# A nanobody against the helices of a mycobacterial TPR protein

A glutamate sits in the middle of this site, on a helix of a TPR repeat-containing protein from Mycobacterium. Small and hydrophobic side chains surround it, with arginines and aspartates farther out. The binder is a 113-residue nanobody.

Target sequence: MARGSEAVELSGDAADELRIVAAGARADLGQLEQALTVLSTPQLDPGRTGSTAARLFYAYAEILLALGRGDEALQWFLRSAAADIDGVTDAEDRVDELGAREQK

Starting nanobody: QVQLVESGGGLVQPGRSLRLSCAASGYNFRVLTLAWYRQAPGKQRELVASIDMFRDTDYADSVKGRFTISRDNGKNTVYLQMNSLKPEDTAVYYCNVLLSDYWGQGTQVTVSS

Backbone model:
Amino acid sequence: MARGSEAVELSGDAADELRIVAAGARADLGQLEQALTVLSTPQLDPGRTGSTAARLFYAYAEILLALGRGDEALQWFLRSAAADIDGVTDAEDRVDELGAREQK
Amino acid sequence: QVQLVESGGGLVQPGRSLRLSCAASGYNFRVLTLAWYRQAPGKQRELVASIDMFRDTDYADSVKGRFTISRDNGKNTVYLQMNSLKPEDTAVYYCNVLLSDYWGQGTQVTVSS
């Protein structure tokens, strides 16, 4: 019975930081679709806030953009900027760059 | 496929500075983890510094406080600013994606009187 408690998963931020690292490794290997898949989990929840959420959304957006999916990328940069209370990404700058060049 | 070309090496006196540049061609630059490596004669290639898409950096202990890695995503360029150079820094310096096994010619840095 007590041994079942060892299965406590890393939840929230720690798991997502590991996913960000894994996605980066996939991107370094030229595997952009696989990088995107690594980040496509239920934890990719746009209602989240905080530095890890901001970093997760940012990485997802940059990979989308690298795949040529610019409209989707812009939405995730917006979500990253909204989550980024501590300013750990340049998502606001990315939104400005992409929004200034695009019309909806 | 990303191609990376190093430049900026040279002969300098101890205590001086050099700035290495690495120009990338390719469409994936912003998502990549970029790194500088070096190889001195008779030694194994070692990681000197790395920088990821968030501009988070990591450094070898031997260069902390003296070397600074940076990236300019608008120019697809990564830099290594090398201050307070020592003879021990003499090596061929290579720029690469962190997980790549492909190696170009590099750029020679020689720190000598």

Every structure here is a prediction, and each verdict on binding is computed from the modelled interface, with nothing measured. Residues are numbered sequentially along each chain, not by an antibody scheme.

At the outset, the binder's Arg30 and Val31 in CDR1 meet that glutamate, Glu62. Met53 and Phe54 in CDR2 lie against the target's Tyr58, and CDR3 reaches the target's Asp28. Each variant carries one or two swaps and is compared with the reference, the best design up to that point.

## The three loops and the helical face

What comes of glycine in place of the binder's Asp56, together with methionine in place of Leu99? The variant is predicted to bind much more weakly. Asp56 in CDR2 forms a salt bridge with the target's Arg55, while Leu99 in CDR3 rests on the target's Ala25, Asp28 and Leu29. The variant has no reliable pose. Losing the charge pair may matter, but the two swaps cannot be separated.

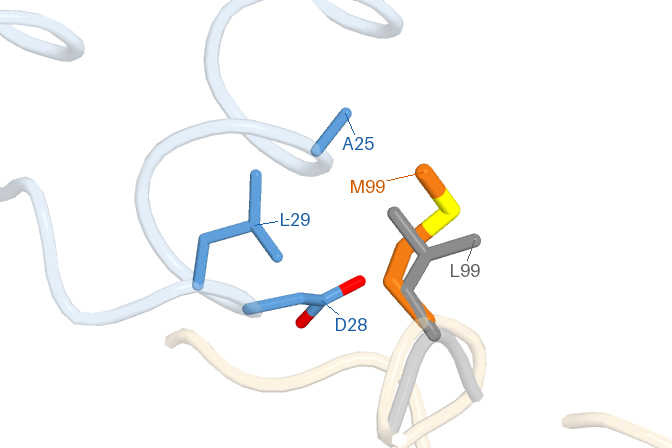
Methionine in place of Leu99 near Ala25, Asp28 and Leu29, with the old side chain gray, the new one orange and target residues blue. Dashes in these pictures mark polar contacts in a single prediction; the discussion ignores those that don't recur across predictions.

How does tyrosine in place of Asn28, in CDR1, fare? It is predicted to bind more tightly, and this variant becomes the reference. Asparagine only grazes the target's Leu32 and Ala66. Tyrosine lies against Glu62, Leu65 and Ala66 and hydrogen-bonds to Glu62 and Arg94, so a ring with a polar tip seems to suit this mixed surface. The binder's Tyr27 also gains contact with the target's Gly30, while Leu99 draws back from Asp28 and Leu29.

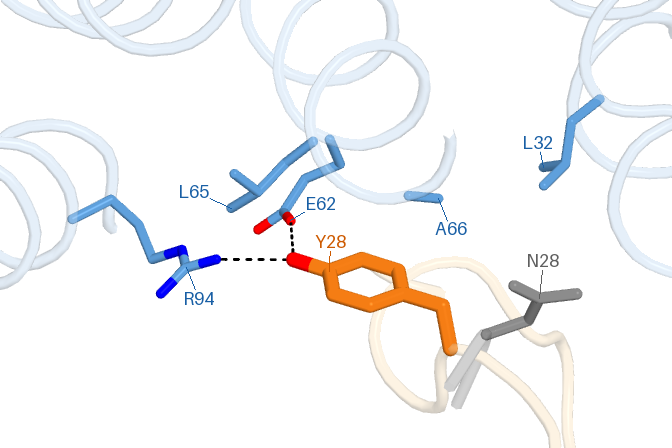
Tyrosine in place of Asn28, with the target's Leu32, Glu62, Leu65, Ala66 and Arg94.

What about leucine in place of Tyr28, with tyrosine in place of Leu98? Predicted binding is far weaker. The nanobody shifts, and Leu28, unable to make the tyrosine's hydrogen bonds, settles among the target's Ala23, Gly24, Ala59, Glu62 and Ile63. Position 98 in CDR3 is peripheral either way, brushing the target's Asp28 before and Val21 after. The lost tyrosine is the likelier cause, though it is not tested alone here.

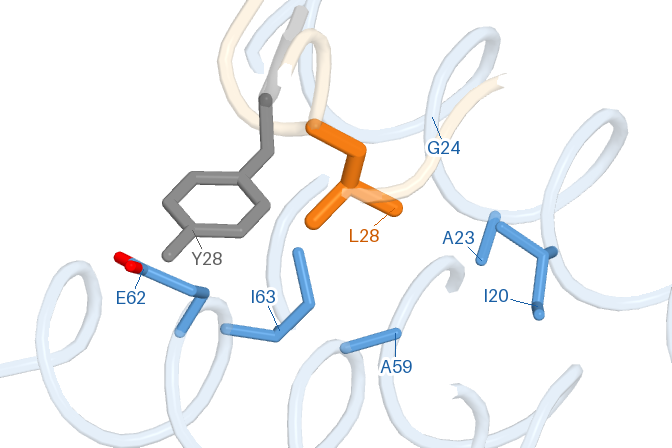
Leucine in place of Tyr28 near the target's Ala23, Gly24, Ala59, Glu62 and Ile63, with the old binder laid onto the new pose.

Where does arginine in place of Tyr27 lead, paired with alanine in place of Leu99? The pair is predicted to bind more weakly. Tyr27 hydrogen-bonds to the backbone of the target's Ala27 and leans on its Gly30 and Leu32, and Leu99 just reaches its Leu29. Neither new residue holds a lasting contact. Arginine may be a poor match for that uncharged patch, but the alanine could also contribute.

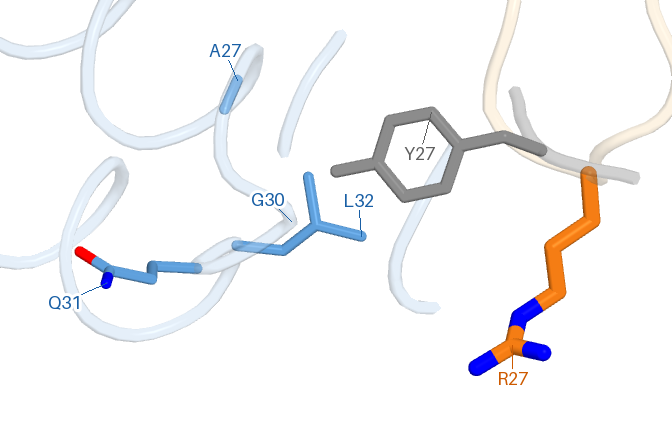
Arginine in place of Tyr27, with the target's Ala27, Gly30, Gln31 and Leu32.

And isoleucine in place of Tyr28, on its own? This variant is expected to bind far more weakly. Isoleucine touches only the target's Leu32, giving up both hydrogen bonds and the packing along Glu62, Leu65 and Ala66. Hydrophobicity alone apparently cannot replace the tyrosine's reach and hydroxyl.

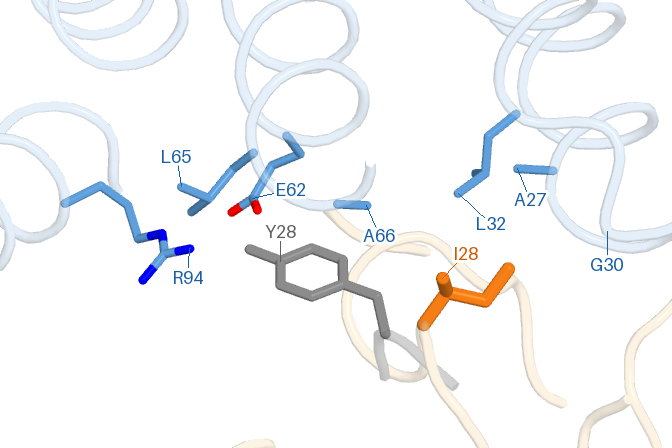
Isoleucine in place of Tyr28, with the target's Leu32, Glu62, Leu65, Ala66 and Arg94.

## The base of CDR1 and the tip of CDR2

What does phenylalanine in place of the binder's Leu32 do? Modelled binding becomes much weaker. Both side chains merely skim the target's Ala27 and Asp28, and the binder's Tyr27 loses its contact with Gly30. The contacts explain little, though a bulkier residue might disturb the shape of CDR1.

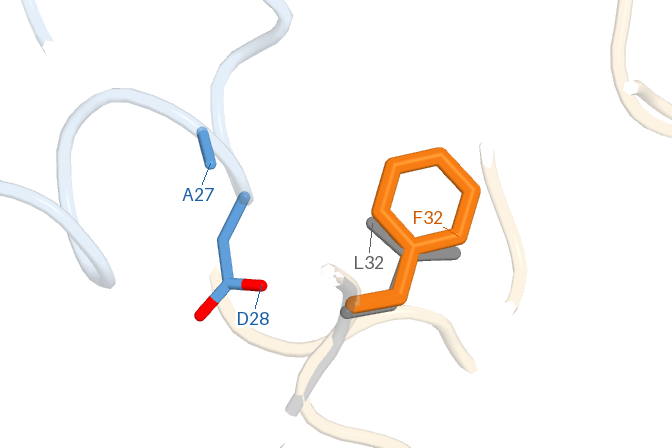
Phenylalanine in place of the binder's Leu32, beside the target's Ala27 and Asp28.

What follows from glycine in place of Phe54? The nanobody is predicted to bind much more weakly. The ring normally sits against the target's Ile20, Arg55 and Tyr58, and without it no dependable pose emerges. That suggests an anchoring role, although glycine may also loosen CDR2.

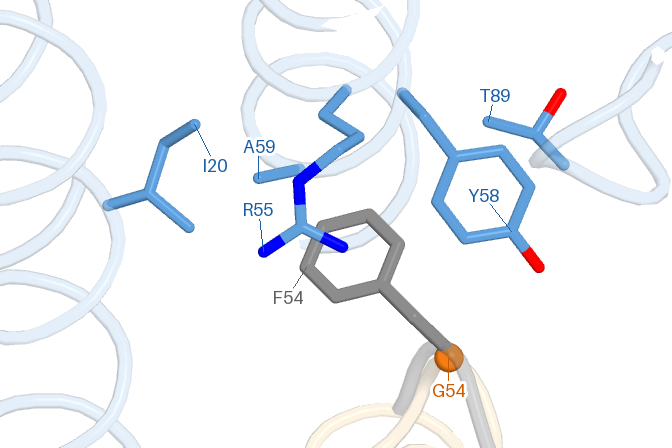
Glycine in place of Phe54, laid onto the earlier pose near the target's Ile20, Arg55 and Tyr58.

How about isoleucine in place of the binder's Leu32? It is predicted to bind more weakly, though the drop is smaller than with phenylalanine. The faint contact with the target's Ala27 and Asp28 persists. The binder's Tyr28 picks up the target's Leu32 as Tyr27 leaves Gly30. Since even an isomer costs something, leucine's shape may help position the loop.

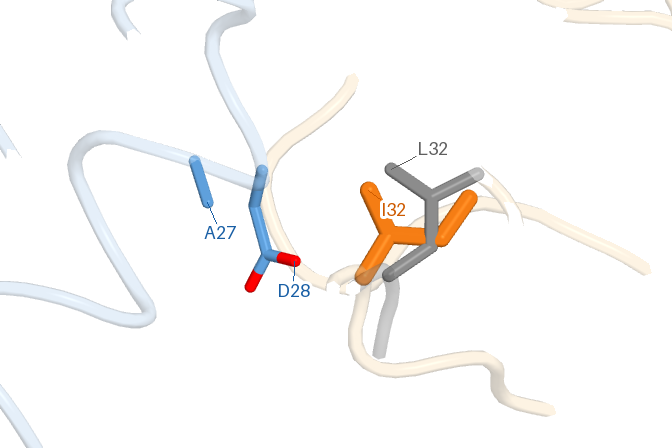
Isoleucine in place of the binder's Leu32, next to the target's Ala27 and Asp28.

What happens with valine in place of Phe54? Far weaker binding is predicted. Valine still meets the target's Ile20 and Arg55 but trades Tyr58 for Ala59, and the neighbouring Met53 also leaves Tyr58, gaining Ile63. A small branched side chain seems unable to span this patch as the ring does.

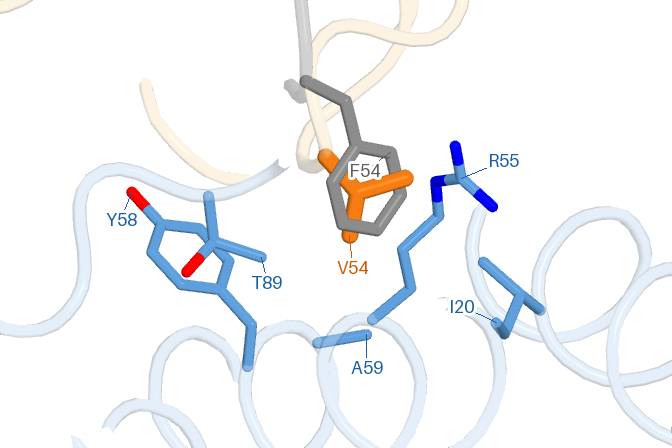
Valine in place of Phe54, with the target's Ile20, Arg55, Tyr58 and Ala59.

What of lysine in place of Tyr28, combined with tyrosine in place of Phe54? Together they are predicted to bind much more weakly, and the pose moves. Lys28 loses the hydrogen bonds and scarcely reaches the target's Leu32 and Ala66. Tyr54 keeps the phenylalanine's partners and adds a hydrogen bond to the backbone of the target's Arg55. Losing Tyr28 could account for the result, so tyrosine at 54 remains an open question.

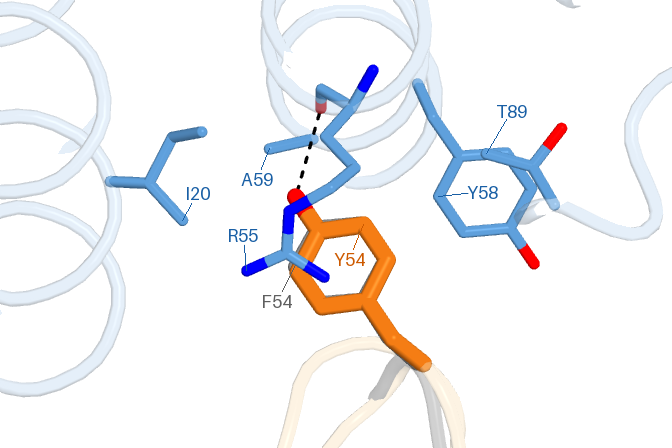
Tyrosine in place of Phe54, with the target's Ile20, Arg55 and Tyr58.

## CDR2 along the Tyr58 helix

What is the effect of valine in place of Met53? The prediction is much weaker binding. Methionine lies across the target's Tyr58 and Ala59, whereas valine meets only Glu62 in a shifted pose. The long, flexible side chain probably fits the helix surface in a way that a short, branched one cannot.

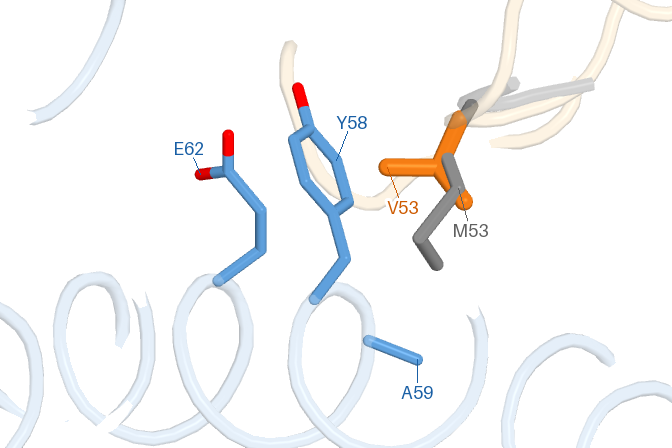
Valine in place of Met53, with the target's Tyr58, Ala59 and Glu62.

How do tryptophan in place of Phe54 and histidine in place of the binder's Arg55 fare together? They are expected to bind far more weakly. In the reference, Phe54 fills the patch by the target's Ile20 and Tyr58, and the binder's Arg55 pairs with the target's Asp90. The variant cannot be placed with confidence. An oversized ring, the lost charge or both could be responsible.

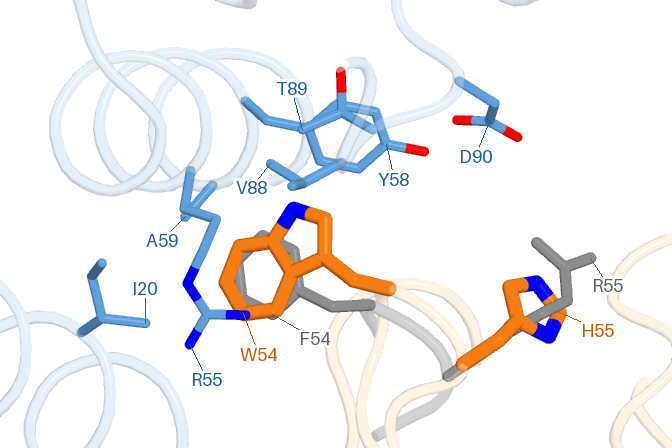
Tryptophan in place of Phe54 and histidine in place of the binder's Arg55, near the target's Ile20, Arg55, Tyr58 and Asp90.

What if valine in place of Met53 comes with serine in place of Asp56? This variant, too, is predicted to bind much more weakly. The binder moves, bringing Val53 against the target's Arg55 and Tyr58. Ser56 makes no stable contact, and the binder's Asp52 takes over the salt bridge to that arginine. Valine is already costly alone, so the serine's share is unknown.

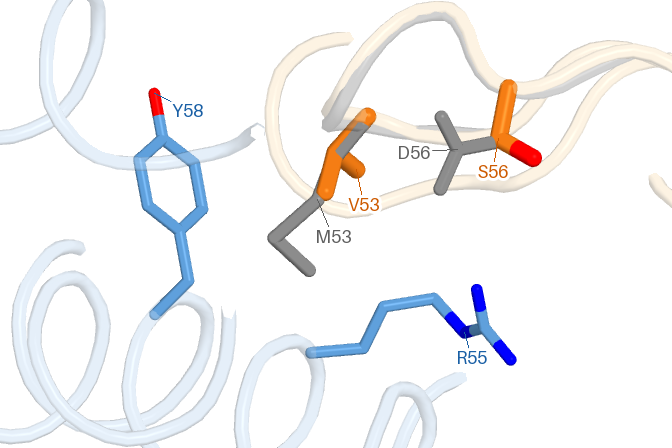
Valine in place of Met53 and serine in place of Asp56 by the target's Arg55 and Tyr58, with the old binder laid onto the new pose.

## CDR3 and the CDR1 contact surface

What does leucine in place of Tyr102, in CDR3, bring? It is predicted to bind more weakly. Neither residue keeps contact with the target. Elsewhere, the binder's Tyr28 gains the target's Leu32 and Tyr27 loses Gly30, but these small changes do not clearly explain the outcome.

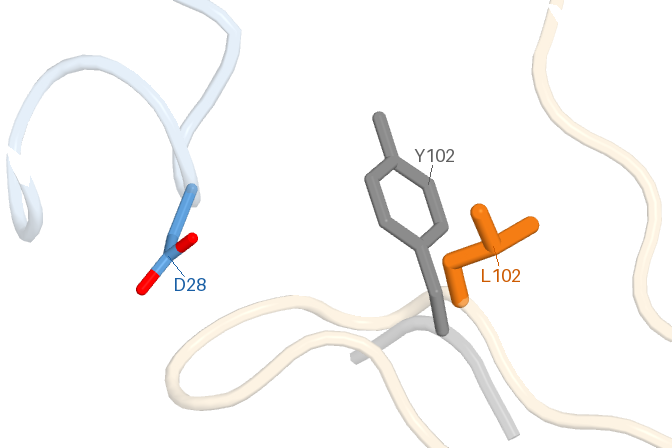
Leucine in place of Tyr102, with the target's Asp28.

What comes of threonine in place of Tyr28, plus isoleucine in place of Val31? Computed binding is far weaker. Thr28 keeps only the target's Ala66, its hydroxyl presumably too close to the backbone to reach Glu62 and Arg94. Valine touches the target's Ala27, Glu62 and Ile63, whereas Ile31 misses Ile63. Either swap could contribute.

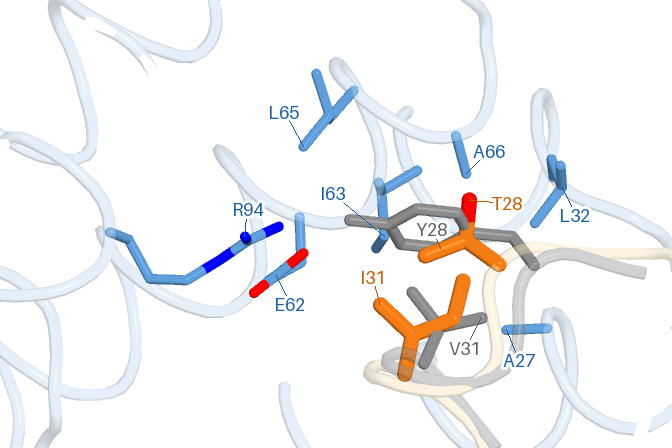
Threonine in place of Tyr28 and isoleucine in place of Val31, with the target's Ala27, Glu62, Ile63, Ala66 and Arg94.

And leucine in place of Val31, alone? The variant is predicted to bind much more weakly. Leucine has the same three partners as valine, although the binder's Tyr27 slips off the target's Gly30. The contacts hardly account for so large a drop, but the space between these helices may be too tight for an extra carbon.

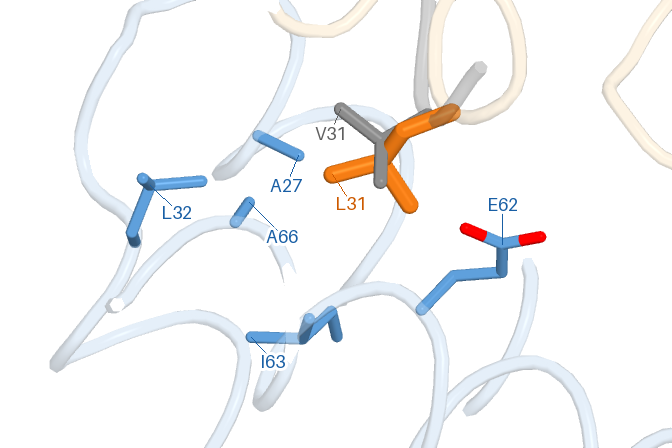
Leucine in place of Val31, with the target's Ala27, Glu62 and Ile63.

How does tryptophan in place of Val31 turn out? Again, far weaker binding is predicted. Valine's fit against the target's Ala27, Glu62 and Ile63 gives way to an uncertain pose, consistent with a shallow niche that has little room to spare.

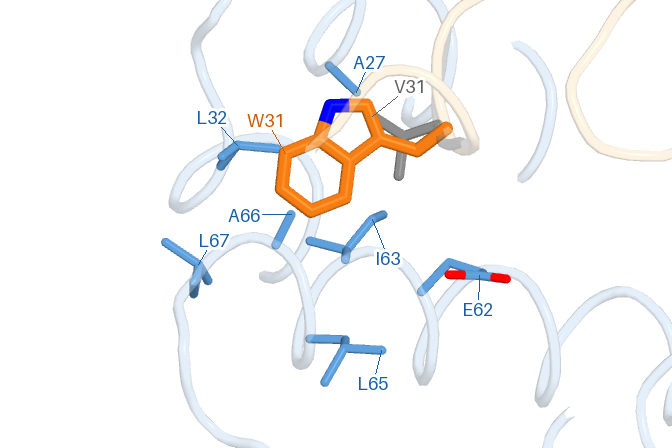
Tryptophan in place of Val31, laid onto the earlier pose near the target's Ala27, Glu62 and Ile63.

What happens with methionine in place of Tyr27 and glycine in place of Leu99? The pair is predicted to bind more tightly and becomes the reference. Met27 gives up the tyrosine's backbone hydrogen bond and only brushes the target's Ala27, Asp28 and Gly30. Gly99, like leucine, just grazes Leu29. The binder's Met53 gains the target's Glu62, while the binder's Arg55 loses its salt bridge to Asp90. These contacts do not explain the gain, and neither swap can be credited alone.

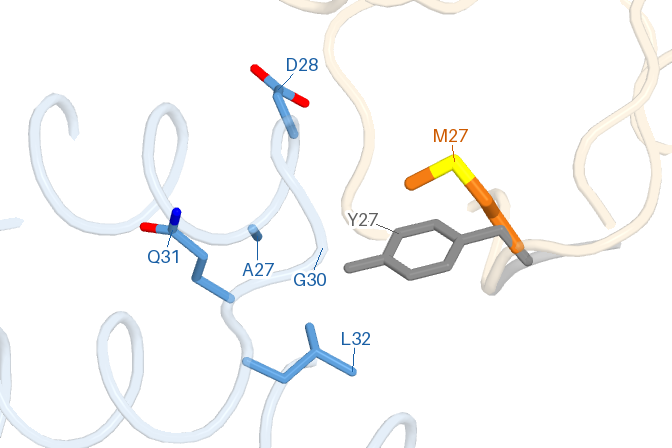
Methionine in place of Tyr27, with the target's Ala27, Asp28, Gly30, Gln31 and Leu32.

## The assembled interface

The best design overall carries methionine in place of Tyr27, tyrosine in place of Asn28 and glycine in place of Leu99. It is predicted to bind more tightly than the starting nanobody, with a confidently modelled interface.

Final nanobody: QVQLVESGGGLVQPGRSLRLSCAASGMYFRVLTLAWYRQAPGKQRELVASIDMFRDTDYADSVKGRFTISRDNGKNTVYLQMNSLKPEDTAVYYCNVLGSDYWGQGTQVTVSS

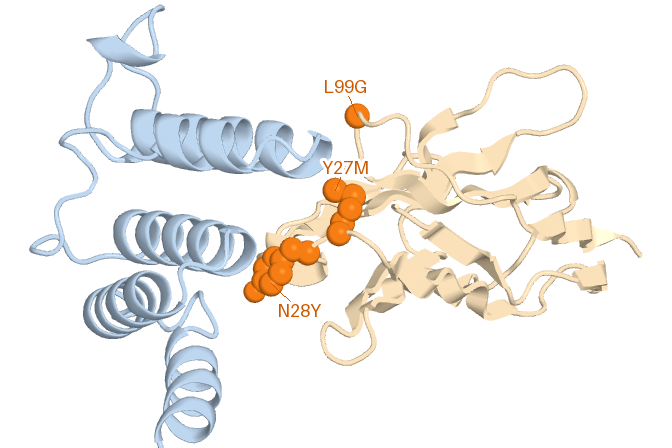
The final complex, with the target pale blue, the binder pale orange and the side chains that differ from the start as orange spheres.

So what does this target want from a binder? The predictions favor tyrosine at binder position 28, lying along the target's Leu65 and Ala66 and hydrogen-bonding to Glu62 and Arg94. They favor a compact valine at 31 against Ala27, Glu62 and Ile63. In CDR2, they favor a long methionine at 53 and a phenylalanine ring at 54, covering the target's Ile20, Tyr58 and Ala59 between them.

Polar contacts complete the modelled interface. The binder's Arg30 pairs with the target's Glu62 and Asp90, Asp56 pairs with the target's Arg55, and Thr33 hydrogen-bonds to Asp28, which Val97 also touches. None of these four binder residues is tested alone. Positions 27 and 99 do well as methionine and glycine together, with little direct contact.

The predictions argue against replacing Tyr28 with an aliphatic residue, enlarging Val31, or shrinking Met53 or Phe54. They also favor keeping the binder's Leu32 and Tyr102, where swaps weaken modelled binding even though those positions make little or no contact with the target.